# Refining an antibody Fv against a glutaredoxin family protein

The target is a glutaredoxin family protein from Actinomycetota.

Target sequence: MDVVDDVVDTREPEIVMYGADWCGDCLRAKSFLNERDIAFAYVDLVAHPEFMAAVMDRNQGARRIPVIVFPDGSHLTEPSNIDLAAKLDEMADAPGSP

Starting Fv, numbered sequentially along each chain: VH: EVQLEESGPELVKPGASVKISCKASGYSFTSAVFNWLRQKPGQGLEWIGWVFDDMTKYNEKFKDKATLTADTSSSIVYMHLSSLTSDDNAVYFCTRQVELVGLAYWGEGTLLTVSS VL: DILMTQTPLSLPVSLGDQASISCRSSQSLYHETGLTFLEWYLQKPGQSPTLLIYKVSNRASGVPDRFSGSGSGTDFTLKISRVEAEDLGVYYCFQHFFSPSTFGAGTKLEVK

The two are predicted to dock like this:
């Protein structure tokens, strides 16, 4: 099997949130998504501290949480509910999400 | 191209220690989690632990045998193995874990032979 | 420690056959957040392992679509729809949800 391309594609078919239960912004973001019935996977950084690397990679080495990664490969760091709503509306308006 | 270059084969005496290195190179490296694995001759793979920045996690089986460190300025991770015996004869792999994708990049392995 | 039991340990095939490899964990790998950190690796003779499948069913970049993964809870399966010569080697399942992370003993895919 040949070596894959220069950069491994990390895109996921679902929304992924990296967070911790002690983090108030993480709890707020979870509640916002749950209230709107938005499915997401939650990566608990207390249980899996190795995934802090994914947070730091997106934040120039800073350990800012939550980080929410969307199927298009974009992310939001420490988003407000307004930021989340805007991103979700953008995704709903995308043509066939192709 | 992403590459993991492990240090060359080691032949050591019983009771000695060895430090195996794994140098990461390639395009646009950032924070990364490195795992170390062991494969004894003719056997399967065993997880030793991971290192990320100043954090480590060890398989309890190896906590008194292996010490993992990282030198972020040189992009090298190390595994120090102590009090070597013939039970430590194996190939040792470093791997880079990529987010939720898994162990996407592998070194070629370091053969360790502990001679009597 | 989570025991990962692979069956069969040796799988002789003719090229072009379908192959199926089972991996069973001693505890459920289900997580209520929807993530199951279960992967499949292939180690060809004299080479380092390479990633085939992650999170049960996702193919790694460059992995042919004849490879598929499935399963949940404790039972996981790797299927190869038509075995090619480049597919021969030892297949390992791997979990890294529970510490320590653990591999199965391997399944050797070989020509009969």
């Amino acid at each position: 099997m040949d070596v894959v391309d220069d950069v491994v594609d990390t895109r996921e078919p679902e929304i992924v949130m990296y967070g911790a239960d002690w983090c108030g912004d993480c709890l707020r973001a979870k509640s916002f998504l749950n209230e709107r019935d938005i499915a997401f996977a939650y990566v608990d950084l207390v249980a899996h501290p190795e995934f802090m690397a994914a947070v730091m990679d997106r934040n120039q080495g800073a350990r800012r949480i939550p980080v929410i990664v969307f199927p298009d490969g974009s992310h939001l760091t420490e988003p407000s509910n307004i930021d989340l709503a805007a991103k979700l509306d953008e995704m709903a308006d995308a043509p066939g999400s192709p | 191209e992403v590459q993991l270059e492990e240090s060359g084969p080691e032949l050591v005496k019983p009771g000695a220690s060895v430090k195996i290195s794994c140098k990461a190179s390639g395009y646009s490296f950032t924070s990364a989690v490195f795992n170390w694995l062991r494969q004894k001759p003719g056997q399967g793979l065993e997880w030793i632990g991971w290192v990320f920045d100043d954090m480590t996690k060890y398989n309890e089986k190896f906590k008194d045998k292996a010490t993992l460190t990282a030198d972020t300025s040189s992009s090298i991770v190390y595994m120090h193995l102590s009090s070597l015996t013939s039970d430590d004869n194996a190939v040792y792999f470093c791997t880079r874990q990529v987010e939720l994708v898994g162990l996407a990049y592998w070194g070629e392995g370091t053969l360790l032979t502990v001679s009597s | 420690d989570i025991l990962m039991t692979q069956t069969p340990l040796s799988l002789p095939v003719s090229l072009g056959d379908q192959a199926s490899i089972s991996c069973r964990s001693s505890q459920s790998l289900y997580h209520e957040t929807g993530l199951t950190f279960l992967e499949w690796y292939l180690q060809k003779p004299g080479q380092s392992p390479t990633l085939l499948i992650y999170k049960v069913s996702n193919r790694a970049s460059g992995v042919p679509d004849r490879f598929s993964g499935s399963g949940s809870g404790t039972d996981f399966t790797l299927k190869i729809s038509r075995v090619e010569a480049e597919d021969l080697g030892v297949y390992y399942c791997f979990q890294h949800f529970f510490s320590p992370s653990t591999f199965g003993a391997g399944t050797k895919l070989e020509v009969k």

All structures and effects described here come from prediction rather than measurement, and real binding may differ.

## CDR-H3 and CDR-L1 at the target's strands and loops

The first design, VH W50R + Q97D + V101D with VL T33V, is a far poorer predicted binder than the starting Fv, which remains the incumbent. The model cannot place it reliably. In the incumbent, VH W50 lies against target P49 and E50, VH V101 meets target V8 and T10, and VL T33 hydrogen-bonds to the backbone of target Y42. Charging two hydrophobic positions and removing a hydroxyl could each be costly.

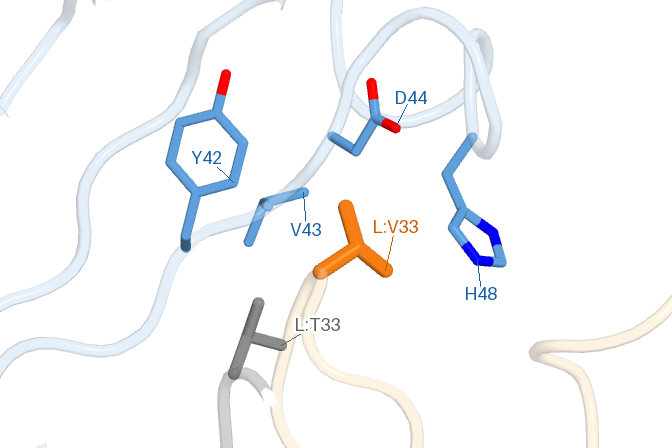
VL T33V, laid onto the earlier pose near target Y42, V43, D44 and H48, with the old side chain gray, the new one orange and the target's residues blue. Dashes in these pictures mark polar contacts in a single prediction; the text counts only contacts that most of the models share.

VH D53Y + V101S with VL G34N + L35R also gives a far poorer predicted binder, with no dependable pose. VL L35 normally rests on target A41, whose methyl group offers an arginine nothing to pair with, and VH V101 again turns polar. Either may matter, but their effects cannot be separated.

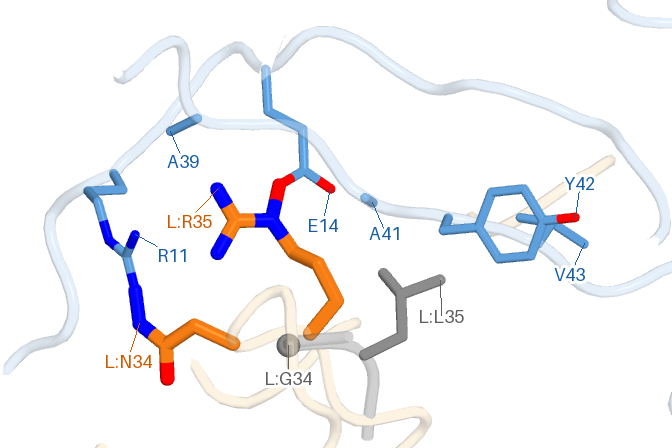
VL L35R and G34N near target R11, E14, A39, A41, Y42 and V43.

With VL G34L alone, the design is about as good a predicted binder as the incumbent. The glycine has no lasting contact, whereas leucine reaches target Y42, and VH L100 picks up target Y18. However, VH V101 leaves target T10 and VL F97 leaves target H48. Gains and losses appear to cancel, and the substitution is not kept.

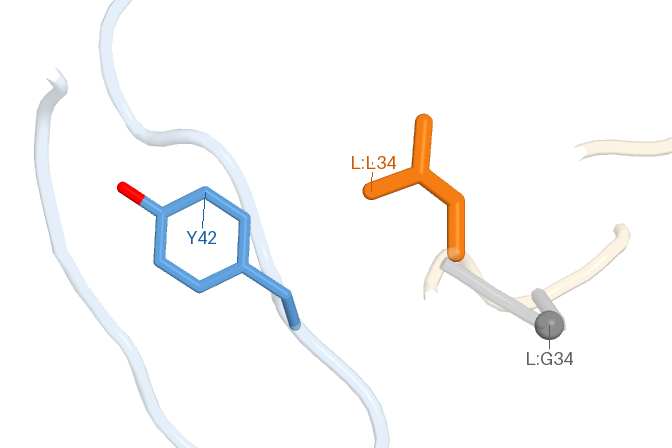
VL G34L beside target Y42.

## CDR-H1 and CDR-H2 along the target helix

VH F52Y + M55I + Y105D with VL S61Q makes a poorer predicted binder. Tyrosine at VH 52 keeps target A53 and M56 but lets go of target M52. Aspartate at VH 105 gives up the tyrosine's packing and backbone hydrogen bond with target V8, and as the Fv moves, VH V101 loses target V8 and T10. These uncompensated losses may explain the decline, since VH 55 and VL 61 contribute little before or after.

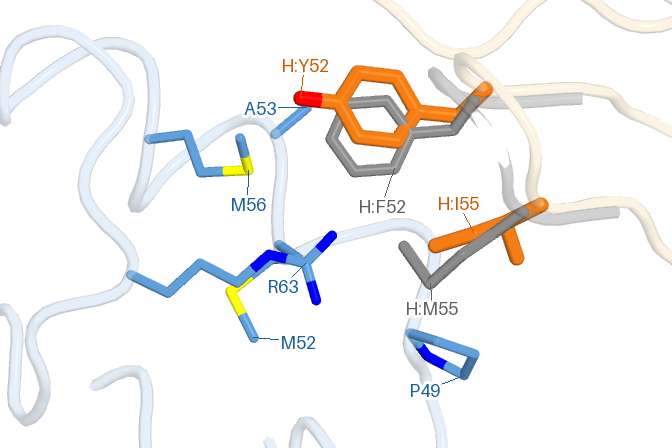
VH F52Y and M55I near target P49, M52, A53, M56 and R63.

Combining VH S31D + M55I + L100T yields a far poorer predicted binder whose placement is uncertain. In the incumbent, VH L100 fits among target E12, V16 and F51, a largely hydrophobic spot that the shorter, more polar threonine would probably fill less well. The aspartate also puts a charge where VH S31 meets the nonpolar target A53.

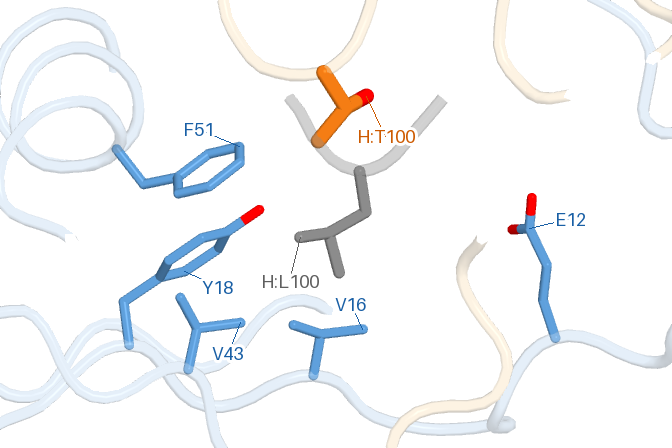
VH L100T among target E12, V16, Y18, V43 and F51.

The single substitution VH S31I produces a better predicted binder and becomes the incumbent. Serine touches only target A53. Isoleucine extends along the helix to target M56 and D57, and its backbone hydrogen-bonds to that aspartate. The Fv settles a little differently: VH F52 gains target E50 and VL N58 hydrogen-bonds to target E12, while VH V101 releases target V8 and T10. A larger hydrophobic side chain seems to suit the exposed alanine and methionine of this helix.

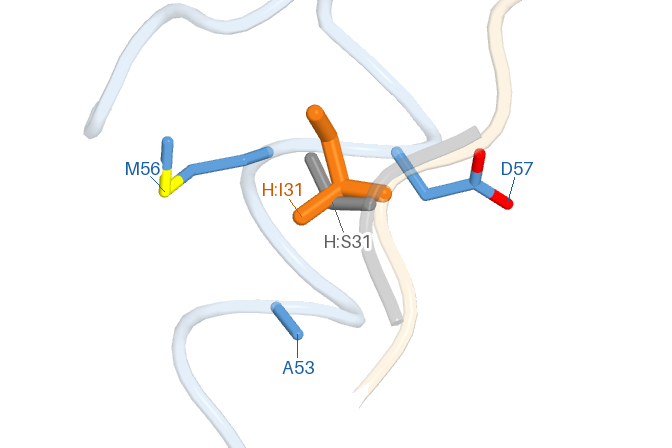
VH S31I against target A53, M56 and D57.

Next comes VH G26S + F52W with VL F37D, a far poorer predicted binder. The Fv docks in another way, with VH W52 against target W22, L45, V46, M52 and I65. VL 37, which had pressed a phenylalanine against target F51, now only grazes target G24 and L27. Extra bulk at VH 52 or charge at VL 37 could have upset the earlier fit; VH 26 stays clear of the target.

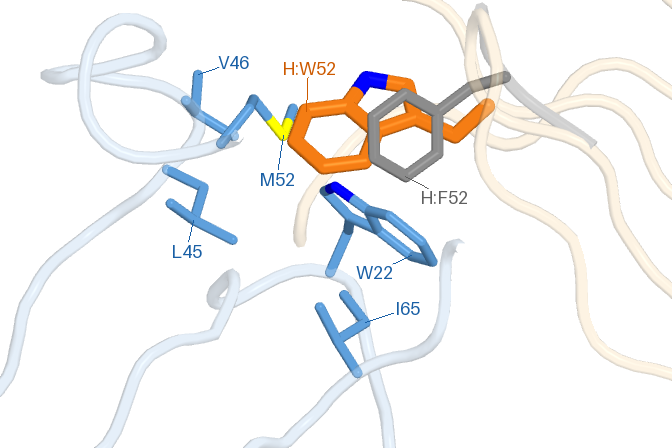
VH F52W near target W22, L45, V46, M52 and I65, with the old binder laid onto the new pose.

A design carrying VH I31D + V98K with VL H96G + F97T is likewise a far poorer predicted binder, and no trustworthy complex emerges. Aspartate at VH 31 would replace the hydrophobic contact with the helix and sit near the like charge of target D57. CDR-L3 also loses two rings, including VL F97 against target H48, so no one substitution can be blamed.

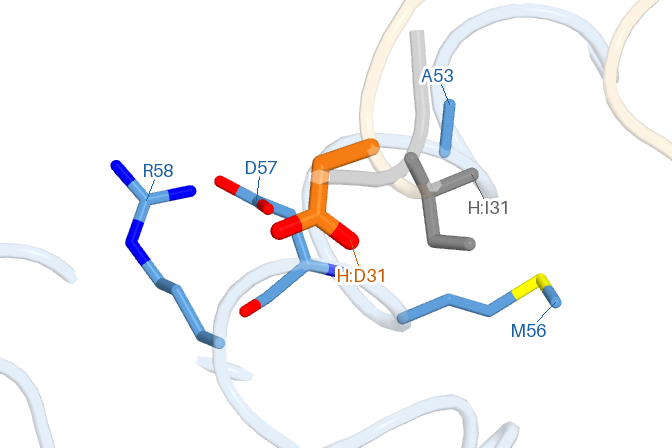
VH I31D, laid onto the earlier pose, beside target A53, M56, D57 and R58.

VH F52M by itself is neither a better nor a poorer predicted binder, and the incumbent stands. Methionine keeps the ring's contacts with target M52, A53 and M56, though not E50. VH M55 gains target P49, while VL N58 loses its hydrogen bond to target E12. A flexible hydrophobic chain apparently serves this patch as well as an aromatic ring.

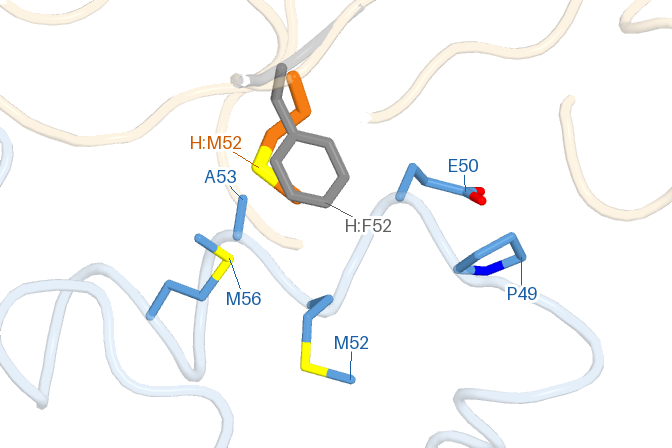
VH F52M beside target P49, E50, M52, A53 and M56.

## CDR-L2, CDR-H2 and the charged target loops

Introducing VH W50Q + D54E + V98I with VL N58F results in a far poorer predicted binder that the model cannot dock with confidence. Glutamine lacks the broad face that VH W50 presents to target P49 and E50, and phenylalanine cannot reproduce the hydrogen bond from VL N58 to target E12. VH D54E keeps its charge but could alter the salt bridge with target R63.

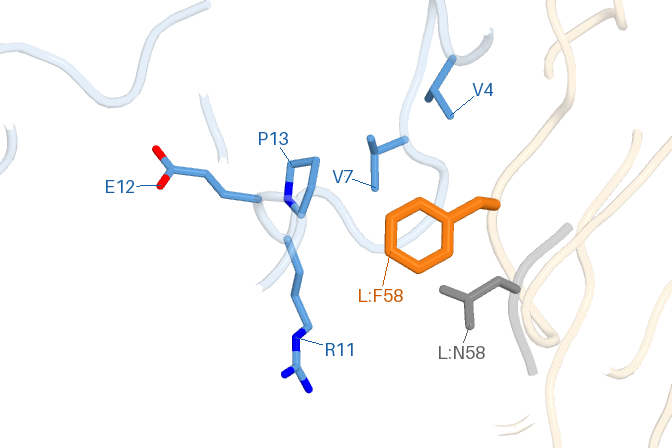
VL N58F near target V4, V7, R11, E12 and P13.

VH Y105F with VL Y54Q + N58D + R59S is another far poorer predicted binder without a reliable pose. Of these positions, only VL N58 steadily touches the target in the incumbent, and aspartate there would face the negative charge of target E12. Repulsion is plausible, though the other substitutions might disturb the Fv's own loops.

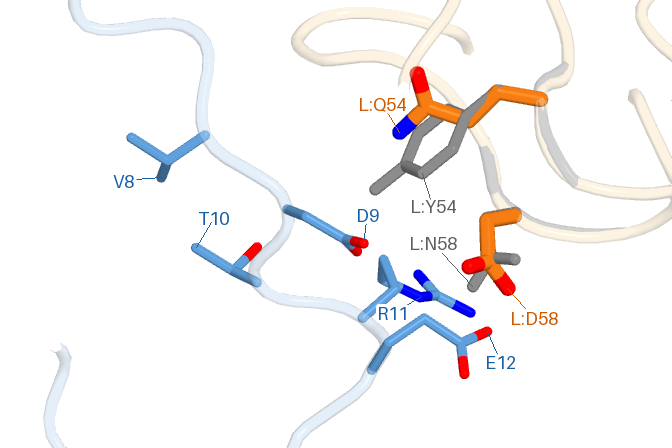
VL N58D and Y54Q, laid onto the earlier pose, near target V8, D9, T10, R11 and E12.

With VH F52D and VL L35Y + N58I, the Fv is a far poorer predicted binder, again of doubtful placement. Aspartate would bring a charge against target M52, A53 and M56, close to the acidic E50. The design also crowds a larger ring toward target A41 and removes the amide that bonds to target E12.

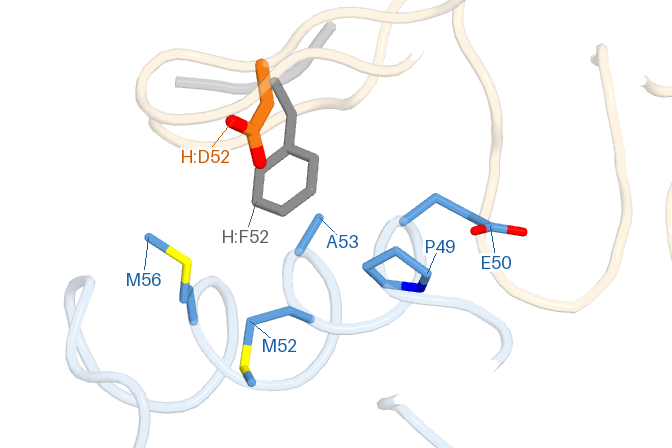
VH F52D, laid onto the earlier pose, beside target P49, E50, M52, A53 and M56.

A far poorer predicted binder also comes from VH D53S + D54Y + R96S with VL L35F. No convincing pose is available to explain it. Tyrosine forfeits the salt bridge between VH D54 and target R63, and phenylalanine adds bulk at target A41. VH R96 has no regular target contact, so any effect there is probably indirect.

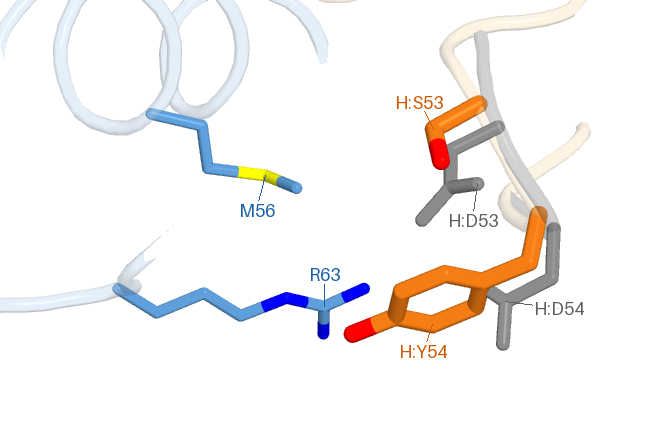
VH D54Y and D53S, laid onto the earlier pose, near target M56 and R63.

## The helix and the surface around target H48 and F51

VH I31F + F52V + D54T with VL F97I is a comparable predicted binder to the incumbent and is not adopted. VH F31 preserves the isoleucine's contacts and adds target G61, VH M55 gains target M52, and the backbone of VL I97 hydrogen-bonds to target H48. Against that, VH V52 retains only target A53, the salt bridge to target R63 disappears, and VL N58 loses its bond to target E12. Neither polar link seems indispensable when other contacts grow.

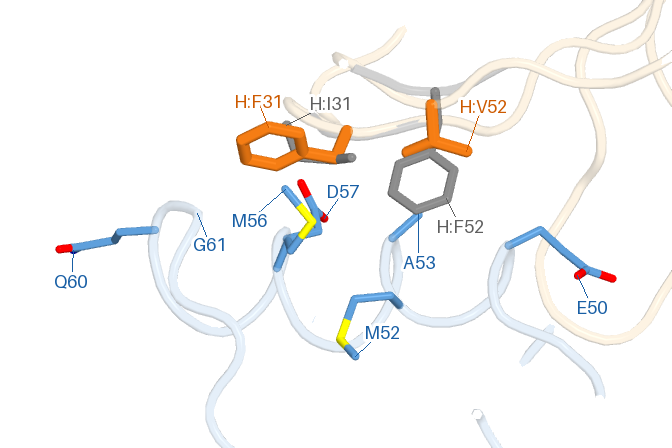
VH I31F and F52V near target E50, M52, A53, M56, D57, Q60 and G61.

VL H31S + F37L + H96F gives a better predicted binder, and all three pass into the new incumbent. Histidine at VL 96 only brushes target E50, whereas phenylalanine lies against target F51, taking over from VL 37. Neither VL L37 nor S31 holds a steady contact. The Fv readjusts, so that VH F52 and M55 meet target P49 and VH W50 leaves it. VH I31 loses target A53, the salt bridge to target R63 opens, and VH E99 nears the like-charged target D57. The new aromatic pairing may outweigh these costs, but it is not tested alone.

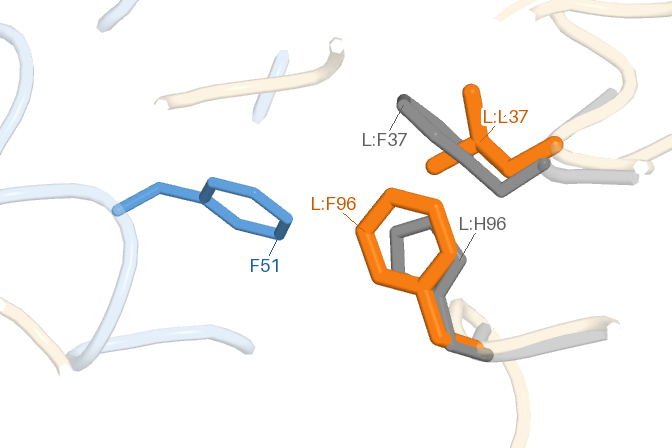
VL H96F and F37L around target F51, with the old binder laid onto the new pose.

Changing only VH L100E makes the design a far poorer predicted binder. Leucine nestles against target V16 and F51; with glutamate, the Fv adopts another binding mode and the residue ends up beside target W22. Burying a carboxylate among nonpolar side chains means shedding water without gaining a partner, which probably makes the earlier site unfavorable.

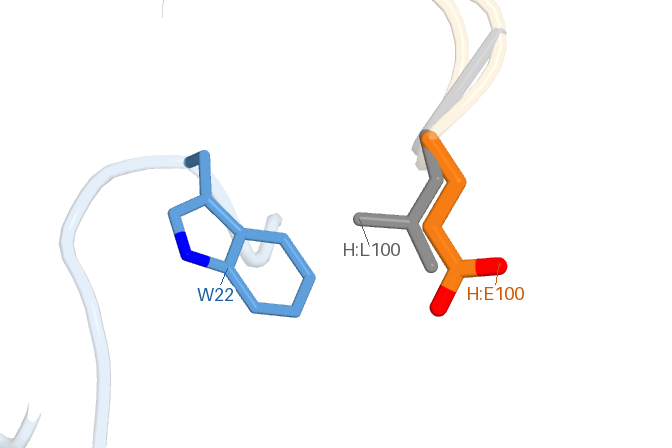
VH L100E beside target W22, with the old binder laid onto the new pose.

The design with VH F52M + Q97R and VL G34L + F97T is a better predicted binder and replaces the incumbent. After a shift in position, VL L34 lies against target V43, H48 and F51, where glycine offered almost nothing. VL T33 trades its packing against target Y42 for D44, forming a backbone-to-backbone hydrogen bond there and another bond to target H48. VH M52 holds target M52, A53 and M56, giving up P49 and E50, while VH R97 and VL T97 only skim the surface. VH F52M and VL G34L were each neutral in earlier backgrounds, so the gain may depend on their new surroundings or on the other substitutions.

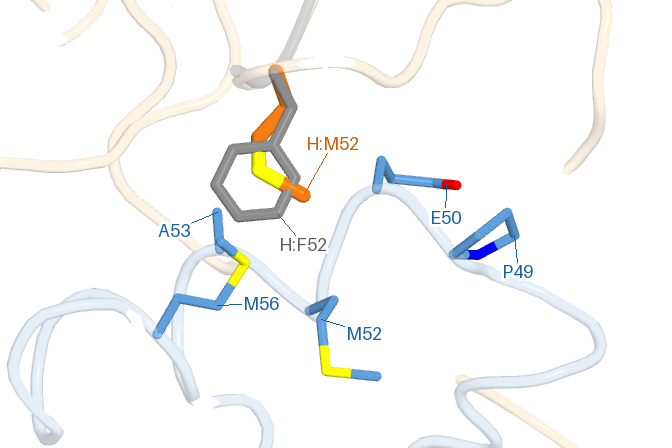
VH F52M near target P49, E50, M52, A53 and M56, with the old binder laid onto the new pose.

## What this target wants from a binder

The best design overall carries VH S31I + F52M + Q97R and VL H31S + G34L + F37L + H96F + F97T. It is a far better predicted binder than the starting Fv, with a confidently modelled interface.

Final sequence: VH: EVQLEESGPELVKPGASVKISCKASGYSFTIAVFNWLRQKPGQGLEWIGWVMDDMTKYNEKFKDKATLTADTSSSIVYMHLSSLTSDDNAVYFCTRRVELVGLAYWGEGTLLTVSS VL: DILMTQTPLSLPVSLGDQASISCRSSQSLYSETLLTLLEWYLQKPGQSPTLLIYKVSNRASGVPDRFSGSGSGTDFTLKISRVEAEDLGVYYCFQFTFSPSTFGAGTKLEVK

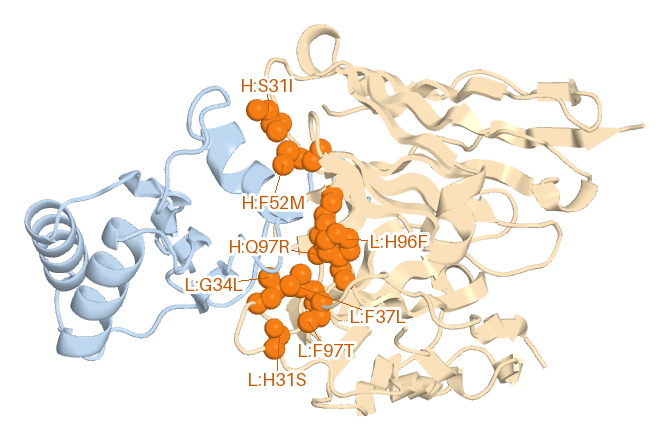
The final complex, with the target pale blue, the binder pale orange and side chains that differ from the start as orange spheres.

The predictions favor hydrophobic cover on two surfaces. Along target M52, A53 and M56, they favor a sizeable nonpolar residue at VH 31, with isoleucine the clearest case, and phenylalanine or methionine at VH 52. Around target V16, V43 and F51, they favor leucine at VH 100, joined in the final design by VL L34, L37 and F96. VH W50 against target E50 and VL L35 against target A41 are retained throughout, though their replacements are only tested in combination.

Polar groups suit the margins. In the final model, VH E99 and D54 form salt bridges with target R58 and R63, VL T33 hydrogen-bonds to target D44 and H48, and VH Y105 with VL Y54 and R59 bonds to the loop from target D6 to R11.

Above all, the predictions argue against acidic residues on the hydrophobic surfaces. That is shown directly at VH 100 and suggested by combined substitutions at VH 31, VH 52 and VL 37.